Mutational analysis of a minibinder against a GrpB family protein

The target is a GrpB family protein from the Patescibacteria group.

Target sequence: MEIVTLFPHNKKFPQLFQKEKQKLTALLPNCEIQHIGSTAVPGLGGKGIIDILVSLKNWKNKQKVIAQLKKLGFLHIHPIVAGRIFLSRVKTTKYKDAHIHLVKTGSKQYHEMLAFRDYLKKIQKRRGVIMRSKNTGATTTKMTALAIV

Starting binder sequence: QSEEELYVRIAFMGFKTGDFDAAEDFAEEIASQSPPSQKFLEFIRQAIKDEKKVKELYEAYKDSLSKPMRQIIEELMQ

The two are predicted to dock like this:
């Protein structure tokens, strides 16, 4: 059975991320801000809350970065695991839900989070299926064979 | 690697990197396929509640998981 998926671009998550990135960059000019997790992958992210990677080169400054994140409503700070600080923000009238993962630039955690996103993009692209165009070309549905890696 | 094994890998990678929505979503997608997949979902949900206990939780669950699942999880825990 061939499964063909023609998705309009789901622009909700990229646009939500760009709005957050603008606020974060203004407040944290010395941090790198990246979209990560399943919400960074077209066609994934289901019921998801956007995941944002905030990385800084000088880990001694992490508490200053946390203080700035609190100004944007990131008030729920989870216990540190493997050198990652996880902060969450609950939806209010002012803010959308969001998750921040604060790591040191170039650390193992930095690379693993980016690698997971890239792996999901590769897997999602390979699972895409194209249905053949059905008629004289008036409507075109692009077909991609599902590849299992 | 079956779809079940792929989803176990994605779910546990999500858990490891803090993408708990992905971890739970992919574990839920396979949970009805077998009793070991139902147990994997339970394991993931408990691990999300207390990340520091993931190794302890795995030891409690591993005899309920299939051998391919155990191999994937142990590979990713290294």
């Amino acid at each position: 059975m061939e499964i063909v998926t023609l998705f309009p671009h789901n622009k909700k998550f990229p646009q939500l991320f760009q709005k957050e990135k603008q606020k974060l960059t203004a407040l944290l000019p010395n941090c790198e801000i990246q979209h990560i997790g399943s919400t960074a992958v077209p066609g994934l992210g289901g019921k998801g809350i956007i995941d944002i990677l905030v990385s800084l080169k000088n880990w001694k400054n992490k508490q200053k970065v946390i203080a700035q994140l609190k100004k944007l409503g990131f008030l729920h700070i989870h216990p540190i695991v493997a050198g990652r600080i996880f902060l969450s923000r609950v939806k209010t009238t002012k803010y959308k839900d969001a998750h921040i993962h604060l790591v040191k630039t170039g650390s193992k955690q930095y690379h693993e989070m980016l690698a997971f996103r890239d792996y999901l993009k590769k897997i999602q692209k390979r699972r895409g299926v194209i249905m053949r165009s059905k008629n004289t070309g008036a409507t075109t549905t692009k077909m991609t064979a599902l590849a299992i890696v | 690697q079956s779809e079940e094994e792929l989803y176990v890998r994605i779910a546990f990678m999500g858990f490891k990197t803090g993408d708990f929505d992905a971890a739970e979503d992919f574990a839920e997608e396979i949970a009805s396929q077998s009793p070991p997949s139902q147990k994997f979902l339970e394991f993931i949900r408990q691990a999300i509640k207390d990340e520091k206990k993931v190794k302890e939780l795995y030891e409690a669950y591993k005899d309920s998981l299939s051998k391919p699942m155990r191999q994937i999880i142990e590979e990713l825990m290294q």

All structures, and all judgments of whether a change strengthens, weakens or preserves binding, are computed rather than measured.

The first mutant combines I10K and G18Y. In the binder's first helix, I10 packs against target F116 and L120, while G18, in the following loop, grazes target D51, R84 and H101. Binding is evaluated for the pair, which is predicted to hurt it severely. No reliable pose emerges, so new contacts cannot be assigned. A charge against hydrophobic side chains or a large ring in place of glycine could each be responsible. The starting design remains the current lead.

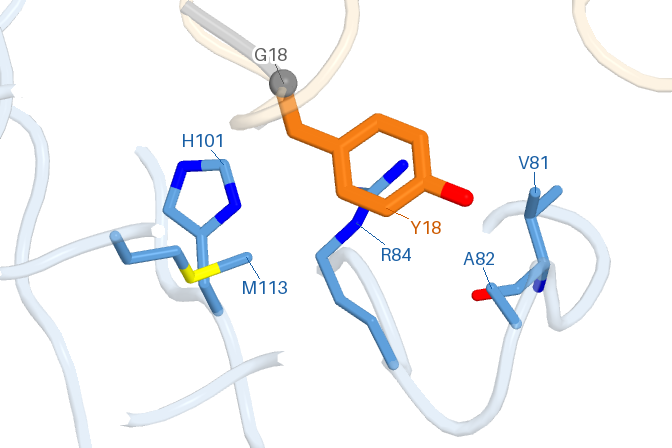
G18Y laid onto the earlier pose near target V81, R84 and H101, with the old side chain gray, the new one orange and target residues blue. Throughout, dashed lines are the polar contacts of just the one model drawn; some don't hold up in repeat predictions, and the text doesn't count them.

The next mutant carries E28D and E51Q. Binder E28, in the second helix, only brushes target K47, whereas the loop residue E51 packs on target V81 and forms a salt bridge with R84. Binding-wise, this mutant is predicted to be impaired. Neither new residue holds a steady contact, and the pose shifts, giving the backbone of binder K16 and T17 hydrogen bonds to target R84. Loss of the salt bridge is a plausible cause, and neither mutation is kept.

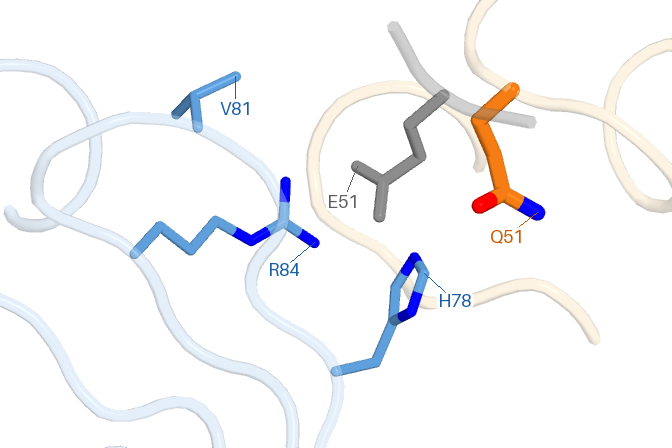
E51Q with target H78, V81 and R84.

I10A is paired with K16R in the first helix. Binder I10 rests on target F116 and L120, and K16 forms a salt bridge with target E112. With both in place, the target is predicted to be engaged better than by the current lead. Binder R16 keeps the bridge despite lying near the like-charged target K108, and A10 packs on target Y119. The pose shifts so that binder L6 and R9 also reach Y119, with L6 packing on target R126. The smaller residue may let the helix settle differently, although the two mutations are not separated. This mutant becomes the current lead.

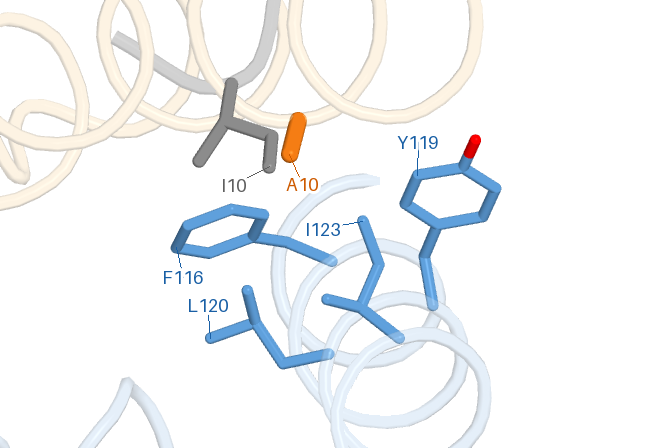
I10A with target F116, Y119, L120 and I123.

R9I and D19F follow. Binder R9 packs on target Y119, and the loop residue D19 touches target F116 while lying close to another carboxylate, target D51. Evaluated together, the mutations are predicted neither to help nor to hurt binding. I9 still meets Y119, and F19 spreads across target I36, G37, D51, H101 and F116. The added packing brings no net gain, perhaps because one mutation offsets the other, and the current lead stands.

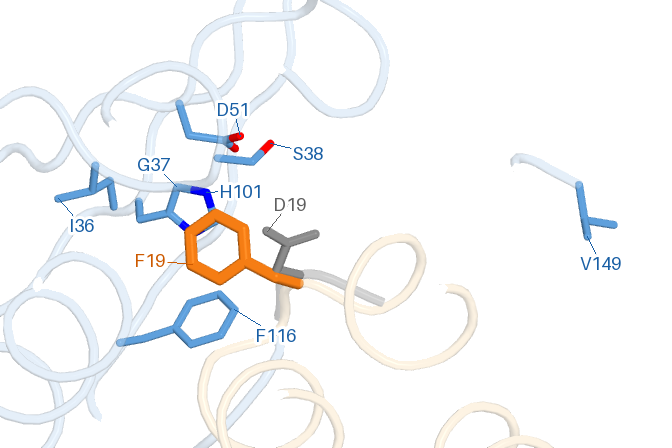
D19F with target I36, G37, D51, H101 and F116.

Another mutant joins R9M to D25V. Binder R9 lies against target Y119, while D25, in the second helix, has no lasting target contact. In terms of predicted binding, the mutant is impaired. M9 retains the packing on Y119, and V25 likewise finds no steady partner. The contacts do not explain the decline, and both mutations are dropped.

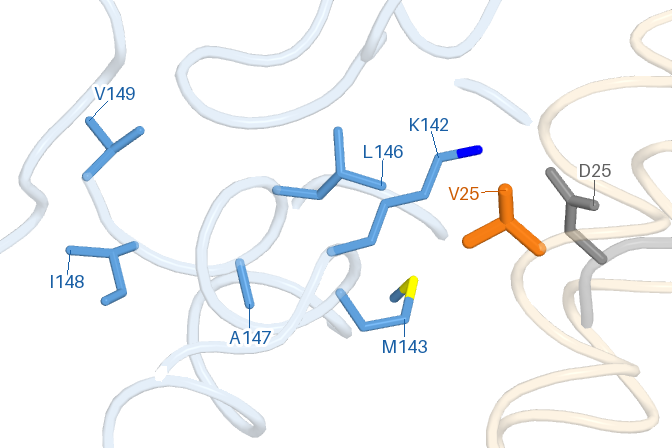
D25V with target K142, M143, L146 and V149.

Q1N and E29D each shorten a binder side chain by one methylene. The backbone of the N-terminal Q1 hydrogen bonds to target R126, and E29, in the second helix, makes no stable contact. With these in place, the target is predicted to be engaged about as well as by the current lead, which is retained. N1 loses the hydrogen bond, and D29 just reaches target R127, suggesting that little depends on that terminal bond.

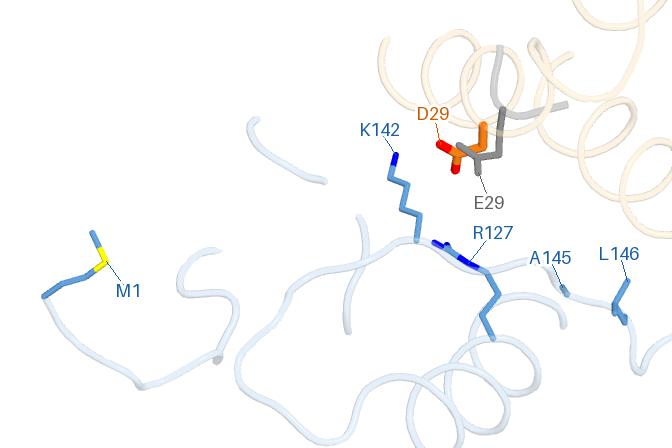
E29D with target R127, K142, A145 and L146.

L6D and T17E add two acids to the first helix. Binder L6 packs on target R126 and makes a backbone hydrogen bond to Y119, while T17 packs on target E112 and M113. Evaluation predicts that the pair hurts binding greatly. In a shifted pose, D6 touches target I123 and pairs with R126 but loses the bond to Y119. E17 forms a salt bridge with target R84 yet sits beside the acidic E112, and binder M13 leaves target A115. Repulsion and disturbed packing may outweigh the new salt bridges. Neither mutation is carried forward.

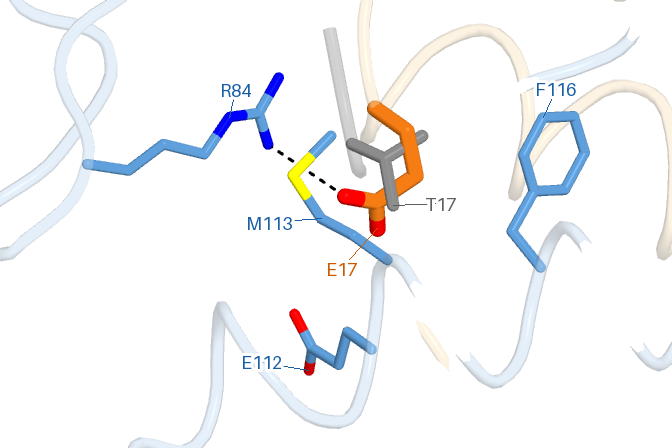
T17E with target R84, E112, M113 and F116.

R9A is combined with E51I. Binder R9 contacts target Y119, and E51 is salt-bridged to target R84. Binding-wise, the model finds this mutant impaired, and the current lead stays. A9 still touches Y119, but I51 has no steady contact. As with E51Q, a decline accompanies loss of the bridge, which suggests that the acid matters, although neither substitution is tested alone.

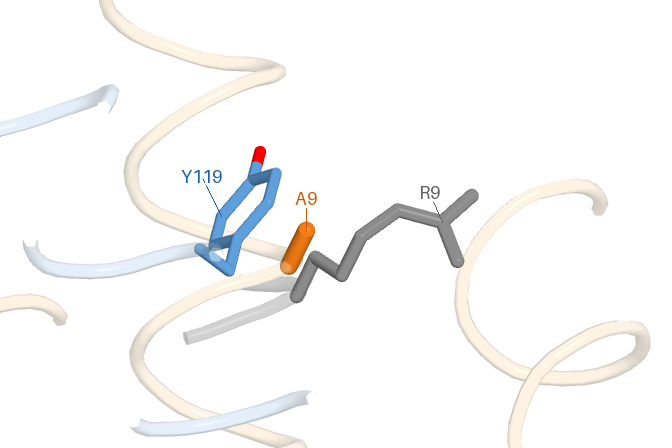
R9A with target Y119.

Q1K and L6F alter the binder's N-terminal end, where Q1 hydrogen bonds through its backbone to target R126 and L6 contacts both Y119 and R126. With this pair in place, the target is predicted to be engaged far worse than by the current lead. K1 makes no steady contact, while F6 preserves the contacts of leucine and adds packing on Y119. The contacts hardly account for so large a drop, though extra positive charge near target R126 and R127 could contribute. Both mutations are discarded.

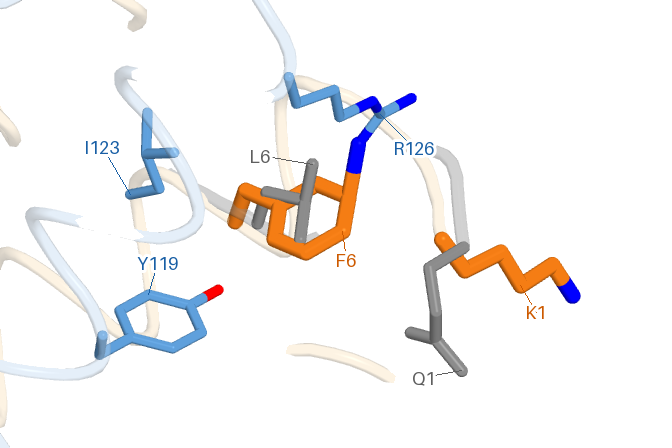
L6F and Q1K with target Y119, I123 and R126.

D19M is introduced alone, replacing the binder aspartate that touches target F116 and lies near target D51. Binding is evaluated for this mutation, which is predicted to help. M19 packs on target I36, D51, M113 and F116, and binder A22 gains contact with F116. Methionine probably relieves charge repulsion while fitting a largely hydrophobic site. Phenylalanine also removes the charge, but its neutral result in company with R9I leaves the comparison open. The mutant becomes the current lead, retaining I10A and K16R.

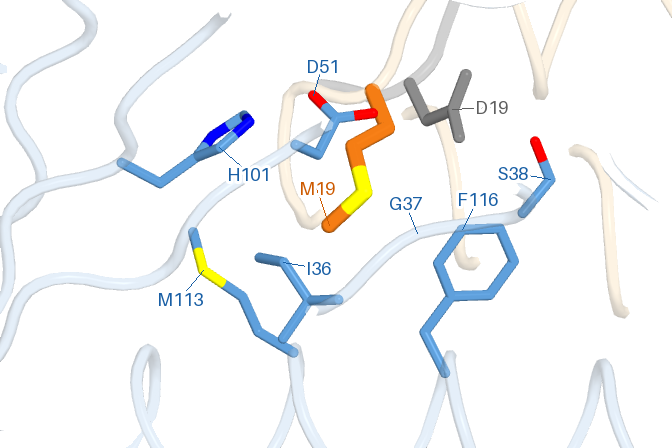
D19M with target I36, D51, H101, M113 and F116.

T17A trims the binder threonine that packs on target E112 and M113. Binding-wise, the mutant is predicted to be essentially unchanged. A17 keeps both contacts, and as the pose shifts, binder M19 trades target D51 for H101. The threonine hydroxyl thus appears dispensable, but the current lead keeps T17.

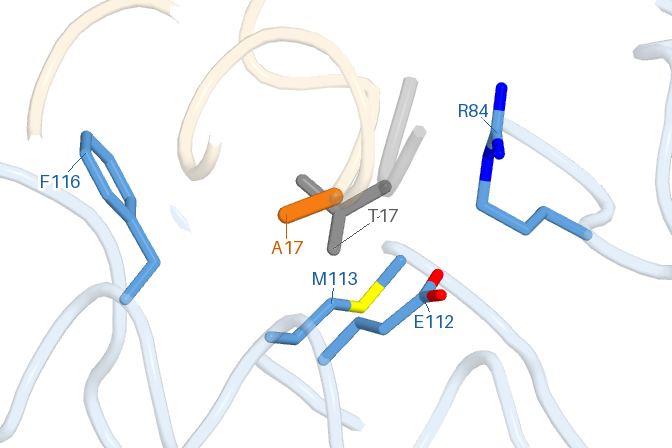
T17A with target R84, E112, M113 and F116.

A10E and T17V are made together. Binder A10 rests on target Y119, and T17 on target E112 and M113. With these in place, predicted engagement roughly matches that of the current lead, which is kept. V17 packs on target E112 and F116. In a shifted pose, E10 packs on target L120, and both it and binder E3 form salt bridges with target R127, while binder L6 and R9 lose their hold on Y119. One set of contacts seems to be exchanged for another of similar value.

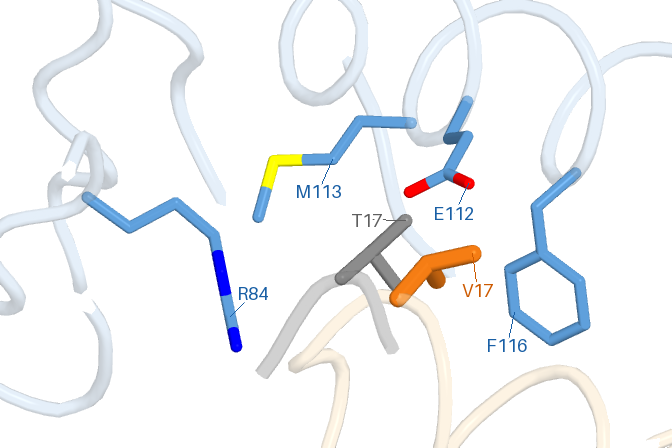
T17V with target R84, E112, M113 and F116.

L6E is paired with A22Q. Binder L6 contacts target Y119 and R126, and A22, in the second helix, packs on target F116. On evaluation, the pair is predicted to help binding. E6 keeps the backbone bond to Y119, packs on target I123 and R127, and forms salt bridges with both R126 and R127. Q22 stays on F116 and hydrogen bonds to target D51 and the backbone of S38. Glutamate may span the two arginines better than the shorter aspartate, although glutamine could equally supply the gain. The current lead now takes on both mutations.

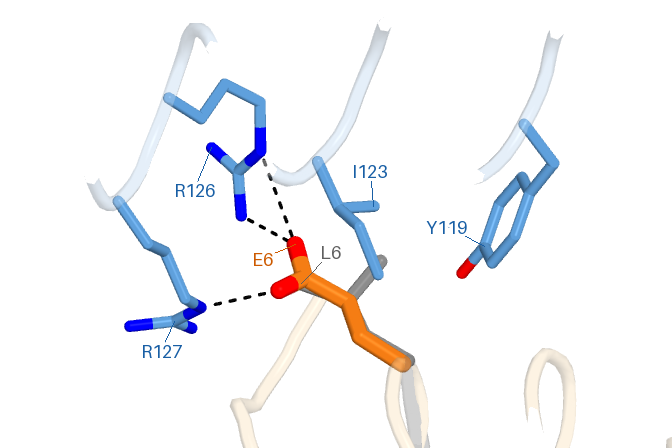
L6E with target Y119, I123, R126 and R127.

R16N and T17W change adjacent binder residues. R16 packs on target E112 and forms a salt bridge with it, and T17 touches E112 and M113. Binding-wise, this mutant is predicted to be severely impaired and is set aside. N16 merely grazes target R84, while W17 packs on target R84, Q109, E112 and M113. Besides the bridge to E112, the binder loses that from E51 to R84 and the packing of M13 on target A115. The indole probably crowds its neighbors, compounding the loss of arginine.

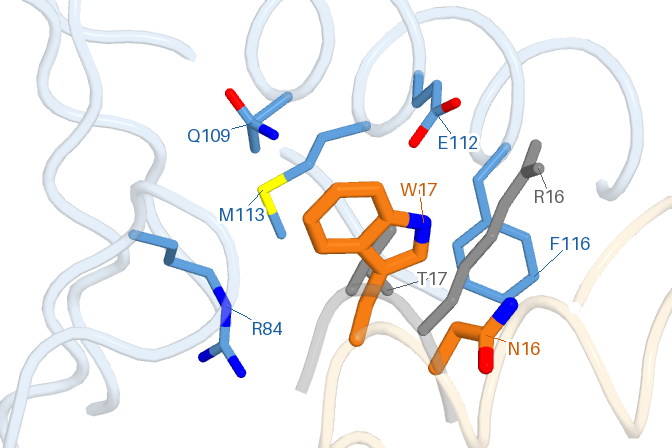
T17W and R16N with target R84, Q109, E112, M113 and F116.

T17Y alone replaces the binder threonine lying against target E112 and M113. With it in place, the target is predicted to be engaged worse than by the current lead, so threonine stays. Y17 packs on target E112 and F116 and makes a backbone hydrogen bond to R84, but binder R16 loses E112 and M13 loses A115. Together with the tolerance of alanine and valine, this suggests that position 17 has room only for small residues.

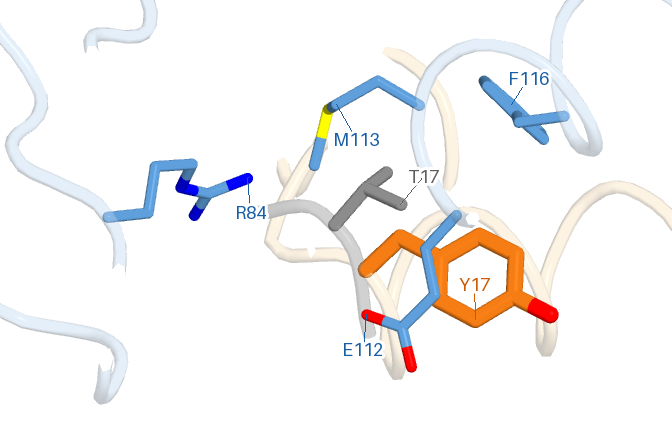
T17Y with target R84, E112, M113 and F116.

R9T is combined with M13Y in the first helix. Binder R9 packs on target Y119, and M13 on target A115, F116 and Y119. Evaluated as a pair, they are predicted to hurt binding greatly and are not kept. Both new residues retain these partners, but binder A10, R16 and T17 lose packing on target Y119, E112 and M113, respectively. The rigid tyrosine may prop the helices apart, although a cost from T9 cannot be excluded.

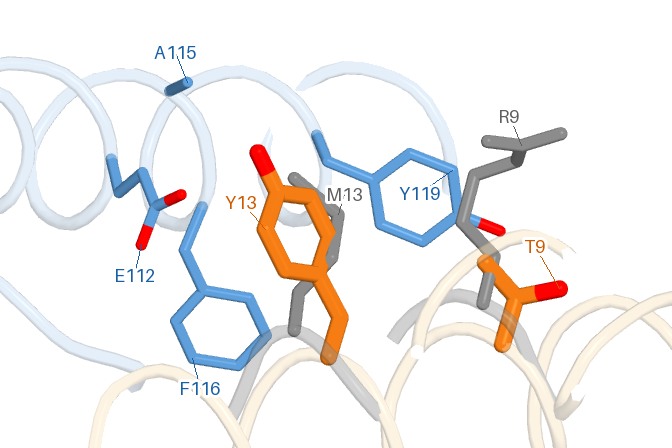
M13Y and R9T with target E112, A115, F116 and Y119.

The best design overall carries L6E, I10A, K16R, D19M and A22Q. It is predicted to bind far better than the starting design, with a confidently modelled interface.

Final binder sequence: QSEEEEYVRAAFMGFRTGMFDQAEDFAEEIASQSPPSQKFLEFIRQAIKDEKKVKELYEAYKDSLSKPMRQIIEELMQ

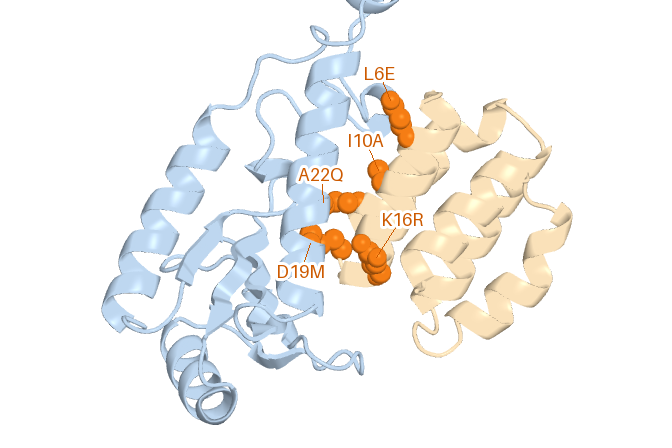
The final complex, with the target pale blue, the binder pale orange and side chains that differ from the start shown as orange spheres.

The predictions favor a binder that covers the target's helical surface around F116 and Y119 with compact or flexible side chains: alanine at binder position 10, methionine at 13 and a small uncharged residue at 17. The best-supported gain is methionine in place of aspartate at 19, beside target D51, M113 and F116. Nearby, binder Q22 supplies hydrogen bonds to target S38 and D51, while F26 packs on target L120, I130 and M131.

Around this core, the models favor complementary charges, with binder E6 facing target R126 and R127, R16 facing E112, and E51 facing R84. They disfavor a large aromatic at 17. With less certainty, because these mutations come in pairs, they also disfavor an acid at 17, aromatics at 6, 13 or 18, lysine at 10, and removal of the charge at 16 or 51. No mutant replacing R9 improves predicted binding. New contacts appear worthwhile mainly when they leave neighboring packing and salt bridges intact.